Side-chain substitutions in a helical minibinder against a Campylobacter protein

The target was a bacterial mobilisation domain-containing protein from Campylobacter ureolyticus.

Target sequence: MKRRQHIYLNETDIRVLNRIAKQKKESKSSVVRKLISVEKYTNTLKEIEIRNRLIGELVQELNHVGTNLNQIAYHLNADITNIKEAKNDLKKNMCKLQTQINDLKKEIKKLEIDIGVNHTKTPSEFLNKEENG

Starting minibinder sequence: SDFDDEWEEMKKELKKQFSKVEKQLIELYKAFEKLYEDNDNSKDTIKEMLKFTAKMFDEVTALKASLN

Computed backbone of the complex, before any changes:
Amino acid sequence: MKRRQHIYLNETDIRVLNRIAKQKKESKSSVVRKLISVEKYTNTLKEIEIRNRLIGELVQELNHVGTNLNQIAYHLNADITNIKEAKNDLKKNMCKLQTQINDLKKEIKKLEIDIGVNHTKTPSEFLNKEENG
Amino acid sequence: SDFDDEWEEMKKELKKQFSKVEKQLIELYKAFEKLYEDNDNSKDTIKEMLKFTAKMFDEVTALKASLN
Repeated sequence: MKRRQHIYLNETDIRVLNRIAKQKKESKSSVVRKLISVEKYTNTLKEIEIRNRLIGELVQELNHVGTNLNQIAYHLNADITNIKEAKNDLKKNMCKLQTQINDLKKEIKKLEIDIGVNHTKTPSEFLNKEENG
Repeated sequence: SDFDDEWEEMKKELKKQFSKVEKQLIELYKAFEKLYEDNDNSKDTIKEMLKFTAKMFDEVTALKASLN
């Protein structure tokens, strides 16, 4: 059941609303209801975008860890007879590995915060509720 | 929901990348074990690398497990 509301819009907002209603061949009320629904949908999309970006950063960091591990293994195979001279380089690479793992911990904590926010409904459920006013 | 299903697929892919790193760490550990057995002159350094590699493996495994 729809209820009447009175709101004040500035002149620019009125022109934009009228243009959208005419362009879409819809009532002004229908346009407003869709814009309200899109706001809820937009917040859900922003949360998903943040989650996807954080996962991409984790994958990239894991690739960097893999590259570092390959470099360590390569140096061991190529320069094994001189492990005492390689000691500082090995320690440097191992410290880099620890830093990379600590960065992974931080990124996973960001994911846990984002995942713990909500289990919202799909955007299609919001968009399928179209009504003409 | 479709978003929850997509998230589960992304977690599976992320777990695969963690497993690749775990495998690389195991291979590195074995390489250091071989060096330890074959070298009398650097055992303390190699032992440090063995302990560190095992620590990194444990940390990676714990991070992988935290995804579920």

All structures and binding outcomes here were predicted from modelled complexes, not measured.

Round 1 made Leu25→Lys in the binder's first helix, and predicted recognition of the target was poorer than in the starting design. Leucine had rested against target Leu69, whereas the lysine variant could not be placed reliably. A charge was probably unwelcome beside that hydrocarbon side chain. The starting design remained the current lead.

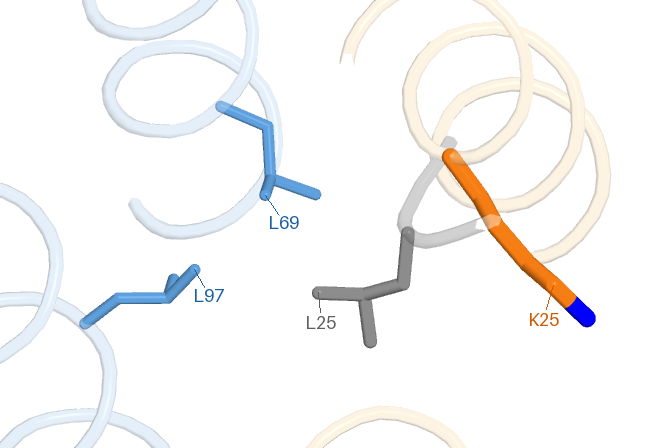
Leu25→Lys, with the old side chain in gray, the new one in orange, and target Leu69 and Leu97 in blue. Only one of the repeated predictions is pictured each time, with dashes for its possible hydrogen bonds; a bond that most other predictions lack is treated as absent in the text.

Round 2 combined Leu28→Tyr in the first helix with Glu48→Tyr in the second, and recognition was predicted to deteriorate sharply. Leu28 had met target Ile72, while Glu48 had only grazed target Lys87 and Lys91. No dependable binding arrangement emerged, and the pair was dropped. Tyrosine may have crowded position 28, but neither substitution was tested alone.

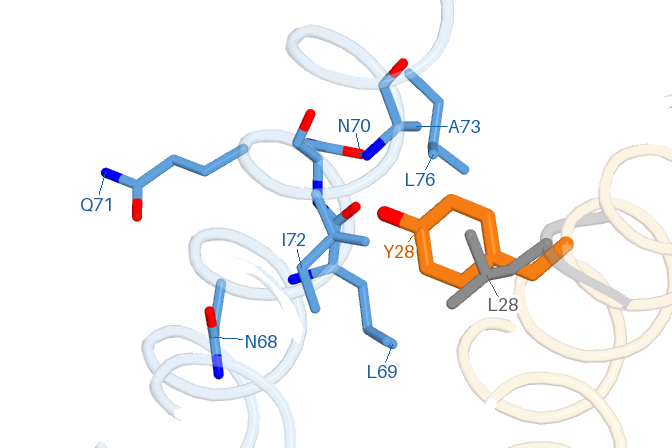
Leu28→Tyr laid onto the earlier design's pose, near target Leu69, Ile72 and Leu76.

Round 3 tried Gln24→Val in the first helix, which on this prediction made binding weaker. Glutamine had lain against target Leu69 and hydrogen-bonded to target Asn70 and the backbone of target Gly66. Valine's short, nonpolar side chain can make neither bond, a likely reason for the loss, although the variant's placement was uncertain. Gln24 stayed.

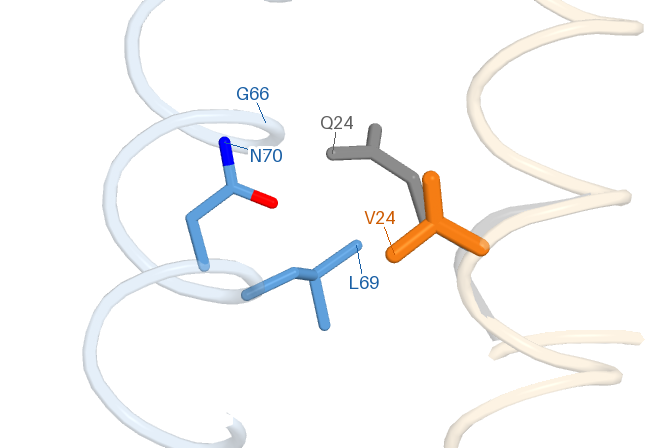
Gln24→Val laid onto the earlier design's pose, with target Gly66, Leu69 and Asn70.

Round 4 introduced Thr45→Phe in the second helix, and modelled engagement of the target intensified. Threonine had reached only target Lys87, but the ring spread across target Ile83, Lys87, Leu90 and Lys91. Lysine carries a hydrocarbon stem beneath its charged tip, so this patch probably offered more nonpolar surface than threonine could cover. The variant became the current lead.

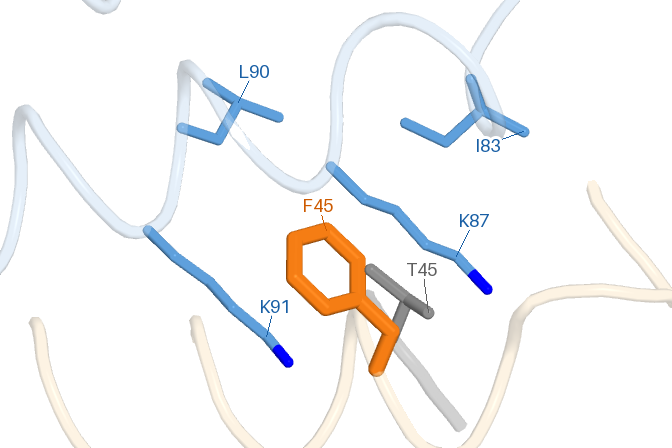
Thr45→Phe with target Ile83, Lys87, Leu90 and Lys91.

Round 5 paired Leu25→Phe with Glu59→Arg, and predicted recognition was far poorer than in the current lead. Phe25 kept target Leu69 and added target Leu97. On the second helix, Arg59 still touched target Ile101 but lacked glutamate's hydrogen bond to target Gln98 and salt bridge to target Lys105. The binder shifted, parting its Leu35 from target Leu76 and its Met56 from target Leu97. Charge repulsion, the larger ring or both may have been responsible, and neither change was kept.

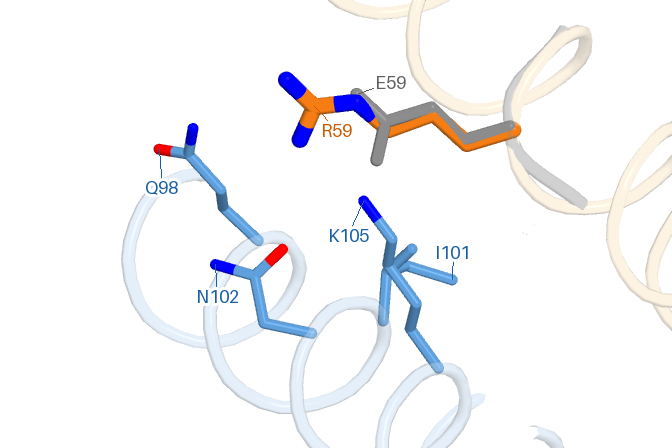
Glu59→Arg with target Gln98, Ile101 and Lys105.

Round 6 made Gln17→Leu in the first helix, and recognition was predicted to improve. In the current lead, glutamine had merely brushed target Leu62 and Asn63. Leucine settled against target Val59 and Leu62, apparently a better match for these nonpolar neighbours. Elsewhere, binder Ala31 gained contact with target Leu76, and binder Met49 and Met56 with target Met94. Leu17 was carried forward alongside Phe45.

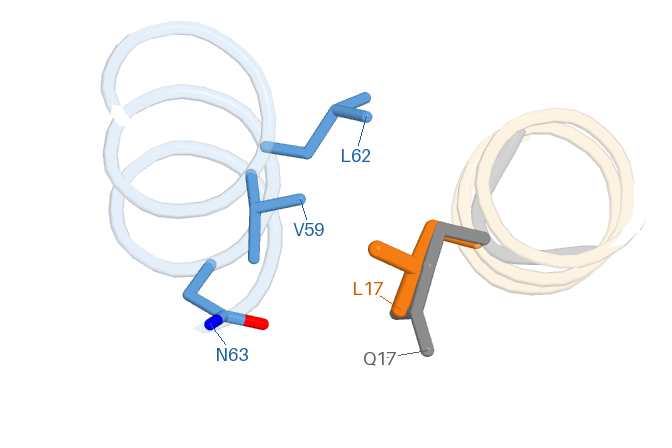
Gln17→Leu with target Val59, Leu62 and Asn63.

Round 7 tested Leu63→Arg in the second helix, which on this prediction made binding much weaker. Leucine had nestled against target Leu104, Lys105 and Ile108, and with arginine the binder had no trustworthy placement. A positive charge presumably suited neither the hydrophobic residues nor the lysine. Leu63 was retained.

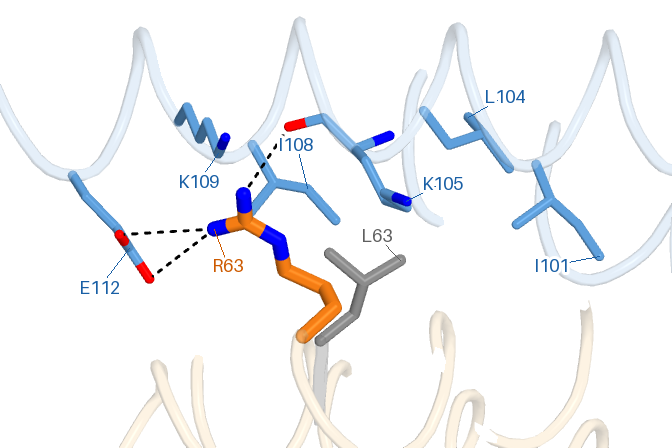
Leu63→Arg with target Leu104, Lys105 and Ile108.

Round 8 made Glu59→Gln, and modelled engagement persisted essentially unchanged. Glutamine preserved the hydrogen bond to target Gln98 and added contact with target Ile101, while binder Trp7 lost target Arg51. The salt bridge to target Lys105 was already absent from the current lead's model, suggesting that the negative charge was dispensable. With no clear gain, Glu59 stayed.

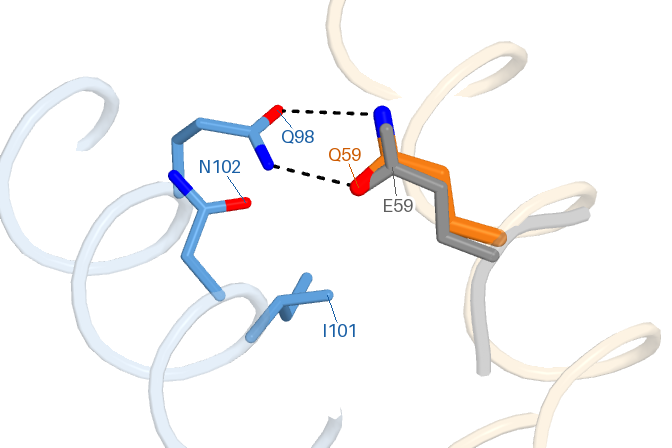
Glu59→Gln with target Gln98, Ile101 and Asn102.

Round 9 combined Phe3→Leu and Leu14→Met in the first helix, and predicted recognition was poorer than in the current lead. Position 3 kept target Ile48 but lost target Thr44. Methionine met target Ile55 and Leu58 just as leucine had, and binder Met56 lost target Met94. These modest changes did not reveal which substitution mattered, and both were discarded.

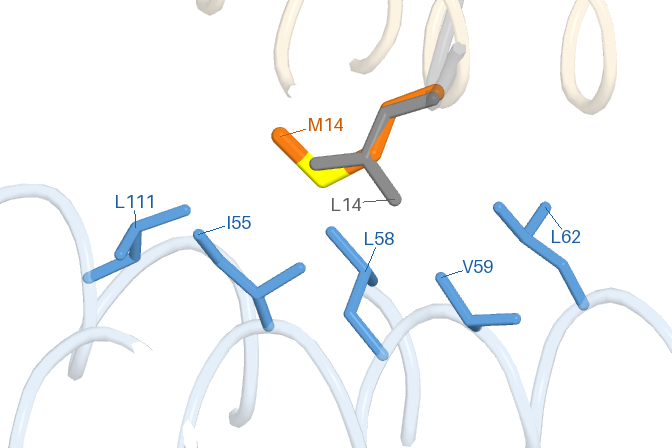
Leu14→Met with target Ile55, Leu58 and Val59.

Round 10 joined Ala31→Ile in the first helix with Phe52→Lys in the second, and recognition was predicted to improve. Alanine had touched only target Leu76, whereas isoleucine also reached target Ala73 and Asn77. Phe52 had covered target Met94, Cys95 and Gln98, but lysine only skimmed that methionine. Binder Phe32 and Met49 both gained target Leu90. Fuller packing at position 31 plausibly helped, though removing the ring may also have let its neighbours settle. The effects could not be separated, and both substitutions entered the current lead.

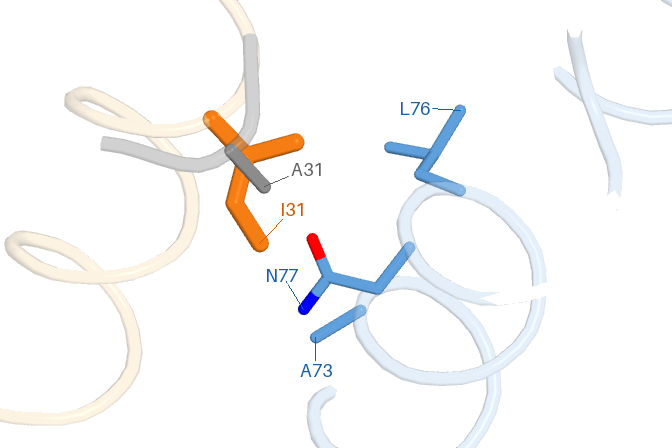
Ala31→Ile with target Ala73, Leu76 and Asn77.

Round 11 introduced Leu28→Phe, and modelled engagement waned greatly. Leucine had fitted against target Ile72 and Met94, while the ring met target Leu69 and Ala73 in a shifted pose. Binder Trp7 and Leu14 both left target Ile55, turning up beside target Glu112 and Ile108 respectively. Consistent with the earlier tyrosine variant, the site seemed too tight for an aromatic ring. Leu28 stayed.

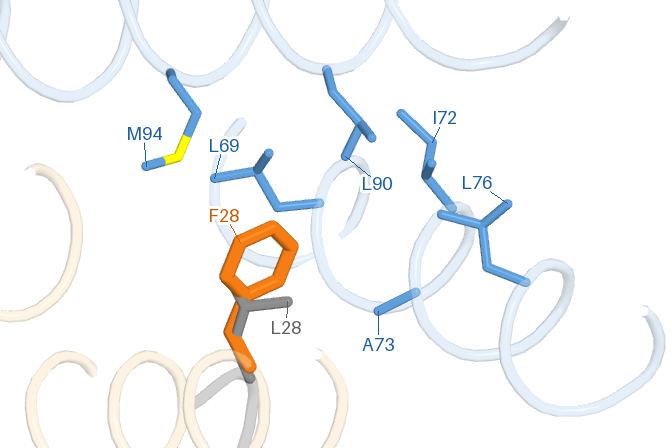
Leu28→Phe with target Leu69, Ile72, Ala73 and Met94.

Round 12 tried Leu17→Met, and predicted recognition was about equal to that of the current lead. Both side chains lay against target Val59 and Leu62, suggesting that nonpolar character counted for more here than exact shape. Leucine was kept.

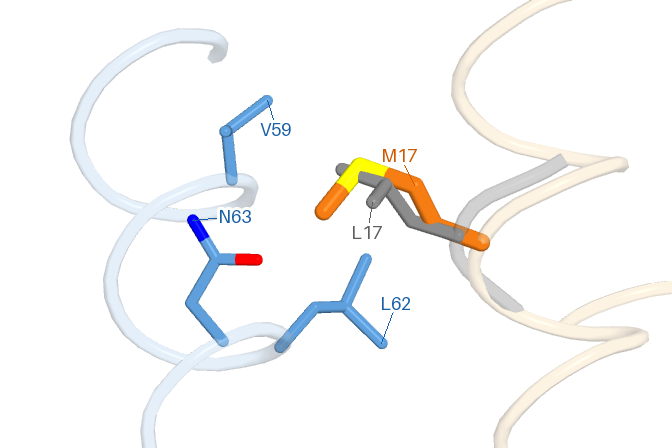
Leu17→Met with target Val59, Leu62 and Asn63.

Round 13 made Phe3→Val, and recognition was predicted to continue much as before. In the current lead, the ring touched target Ile48, Arg51 and Pro123, whereas valine touched target Ile48 and Thr122. This end of the helix apparently did not need an aromatic residue, but valine offered no advantage and was not adopted.

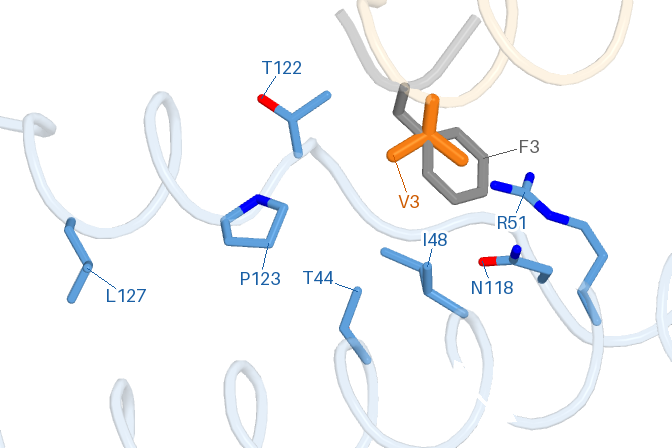
Phe3→Val with target Ile48, Arg51, Thr122 and Pro123.

Round 14 tested Val60→Ile in the second helix, which on this prediction made binding scarcely different. Either residue sat against target Ile101. Binder Glu59 gained contact with that same isoleucine, while binder Leu67 lost target Ile108. The extra carbon seemed to be tolerated without benefit, and Val60 remained.

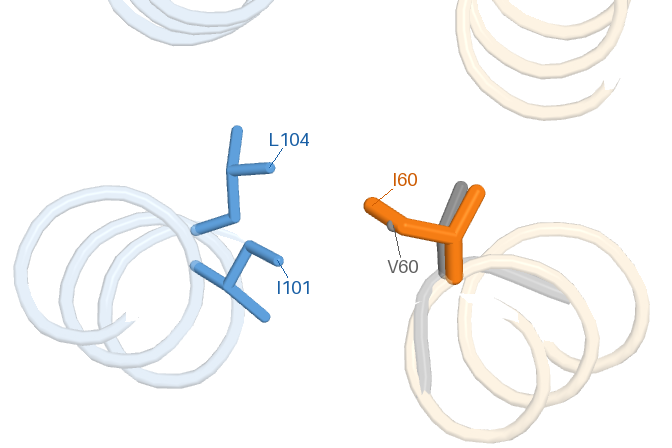
Val60→Ile with target Ile101 and Leu104.

Round 15 introduced Glu6→Asp in the first helix, and modelled engagement held at about the same level. Glutamate had hardly reached target Asn52, and the shorter aspartate made no lasting contact. Binder Ile31 also lost target Asn77. Position 6 probably lay too far toward the edge of the interface for shortening to matter, and the current lead stood.

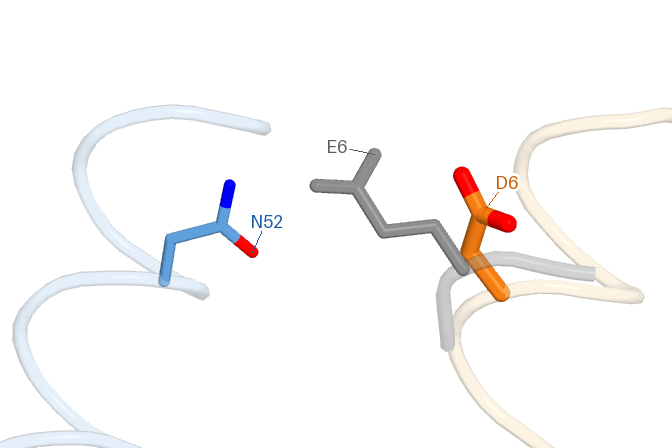
Glu6→Asp with target Asn52.

Round 16 paired Leu14→Lys with Ile46→Gln, and predicted recognition was far poorer than in the current lead. Leu14 had pressed against target Ile55 and Leu58, but lysine made only glancing contact with target Ile55 and Leu62. On the second helix, position 46 gave up a faint contact with target Ile83. The binder moved, separating its Phe18 from target Ile108 and breaking the hydrogen bond from its Gln24 to target Gly66. A charge at hydrophobic position 14 was the likelier cause, though it was not isolated. Both changes were dropped.

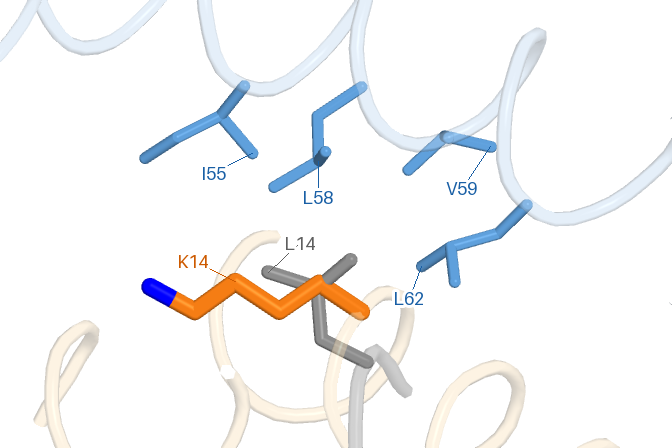
Leu14→Lys with target Ile55, Leu58 and Leu62.

Round 17 made Val21→Gln in the first helix, and recognition was predicted to deteriorate. Glutamine kept valine's contact with target Val65, reached target Leu62 and hydrogen-bonded to its backbone. However, binder Trp7, Leu14 and Gln24 lost packing against target Arg51, Ile55 and Gly66 respectively. The new bond probably could not repay the cost of fitting a longer, polar side chain into a nonpolar site. Val21 stayed.

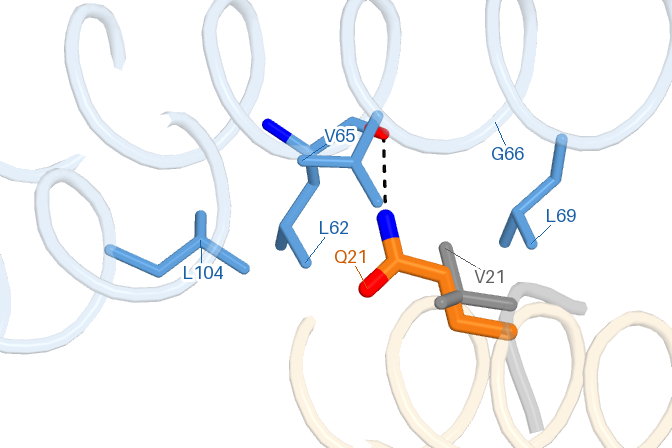
Val21→Gln with target Leu62, Val65 and Gly66.

Round 18 combined Thr53→Ile and Glu59→Arg in the second helix, which on this prediction made binding much weaker. The binder adopted a different pose, with position 53 lightly touching target Ile72 instead of target Met94. In the current lead, Glu59 had a hydrogen bond to target Gln98 and a salt bridge to target Lys105. Arginine instead paired with target Glu61 and lay against target Val65. Both variants containing Arg59 fared badly, suggesting repulsion from target Lys105, although arginine was never tried alone there. The pair was rejected.

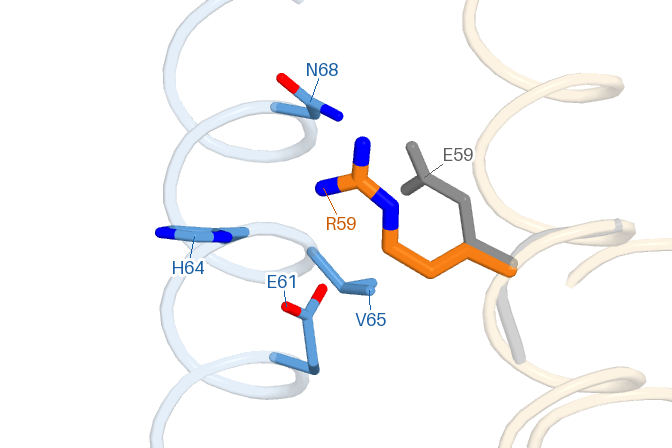
Glu59→Arg with the old binder laid onto the new pose, near target Glu61, His64 and Val65.

The best design overall came from round 10 and carried Gln17→Leu, Ala31→Ile, Thr45→Phe and Phe52→Lys. It was predicted to bind far better than the starting design, and its interface was modelled with confidence.

Final sequence: SDFDDEWEEMKKELKKLFSKVEKQLIELYKIFEKLYEDNDNSKDFIKEMLKKTAKMFDEVTALKASLN

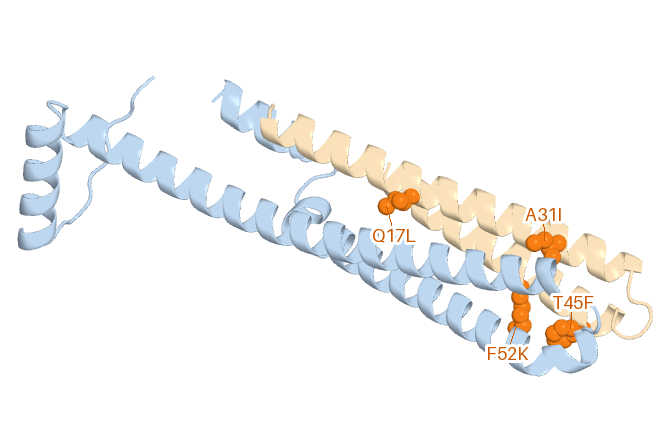
The whole final complex, with the target in pale blue, the binder in pale orange and the side chains that differ from the start as orange spheres.

The predictions favoured a long, mostly hydrophobic binder face laid along the target's helices. On the binder's first helix, Phe3, Trp7, Met10, Leu14, Leu17, Phe18, Val21, Leu25, Leu28, Ile31 and Phe32 formed that face, joined by Phe45, Met49, Met56, Val60, Leu63 and Leu67 on the second. Gains came with fuller nonpolar coverage: leucine or methionine at position 17, phenylalanine at 45, and isoleucine at 31 together with lysine at 52. Polar side chains were favoured where they had partners, with glutamine at 24 for target Gly66 and Asn70, and glutamate or glutamine at 59 for target Gln98. Binder positions 3, 6 and 60 accepted valine, aspartate and isoleucine respectively.

The predictions argued against positive charge at binder positions 25 and 63, and probably at 14 and 59, where the evidence came only from paired substitutions. They also disfavoured an aromatic ring at 28, valine at 24 and glutamine at 21, where even a new hydrogen bond did not make up for the accompanying losses.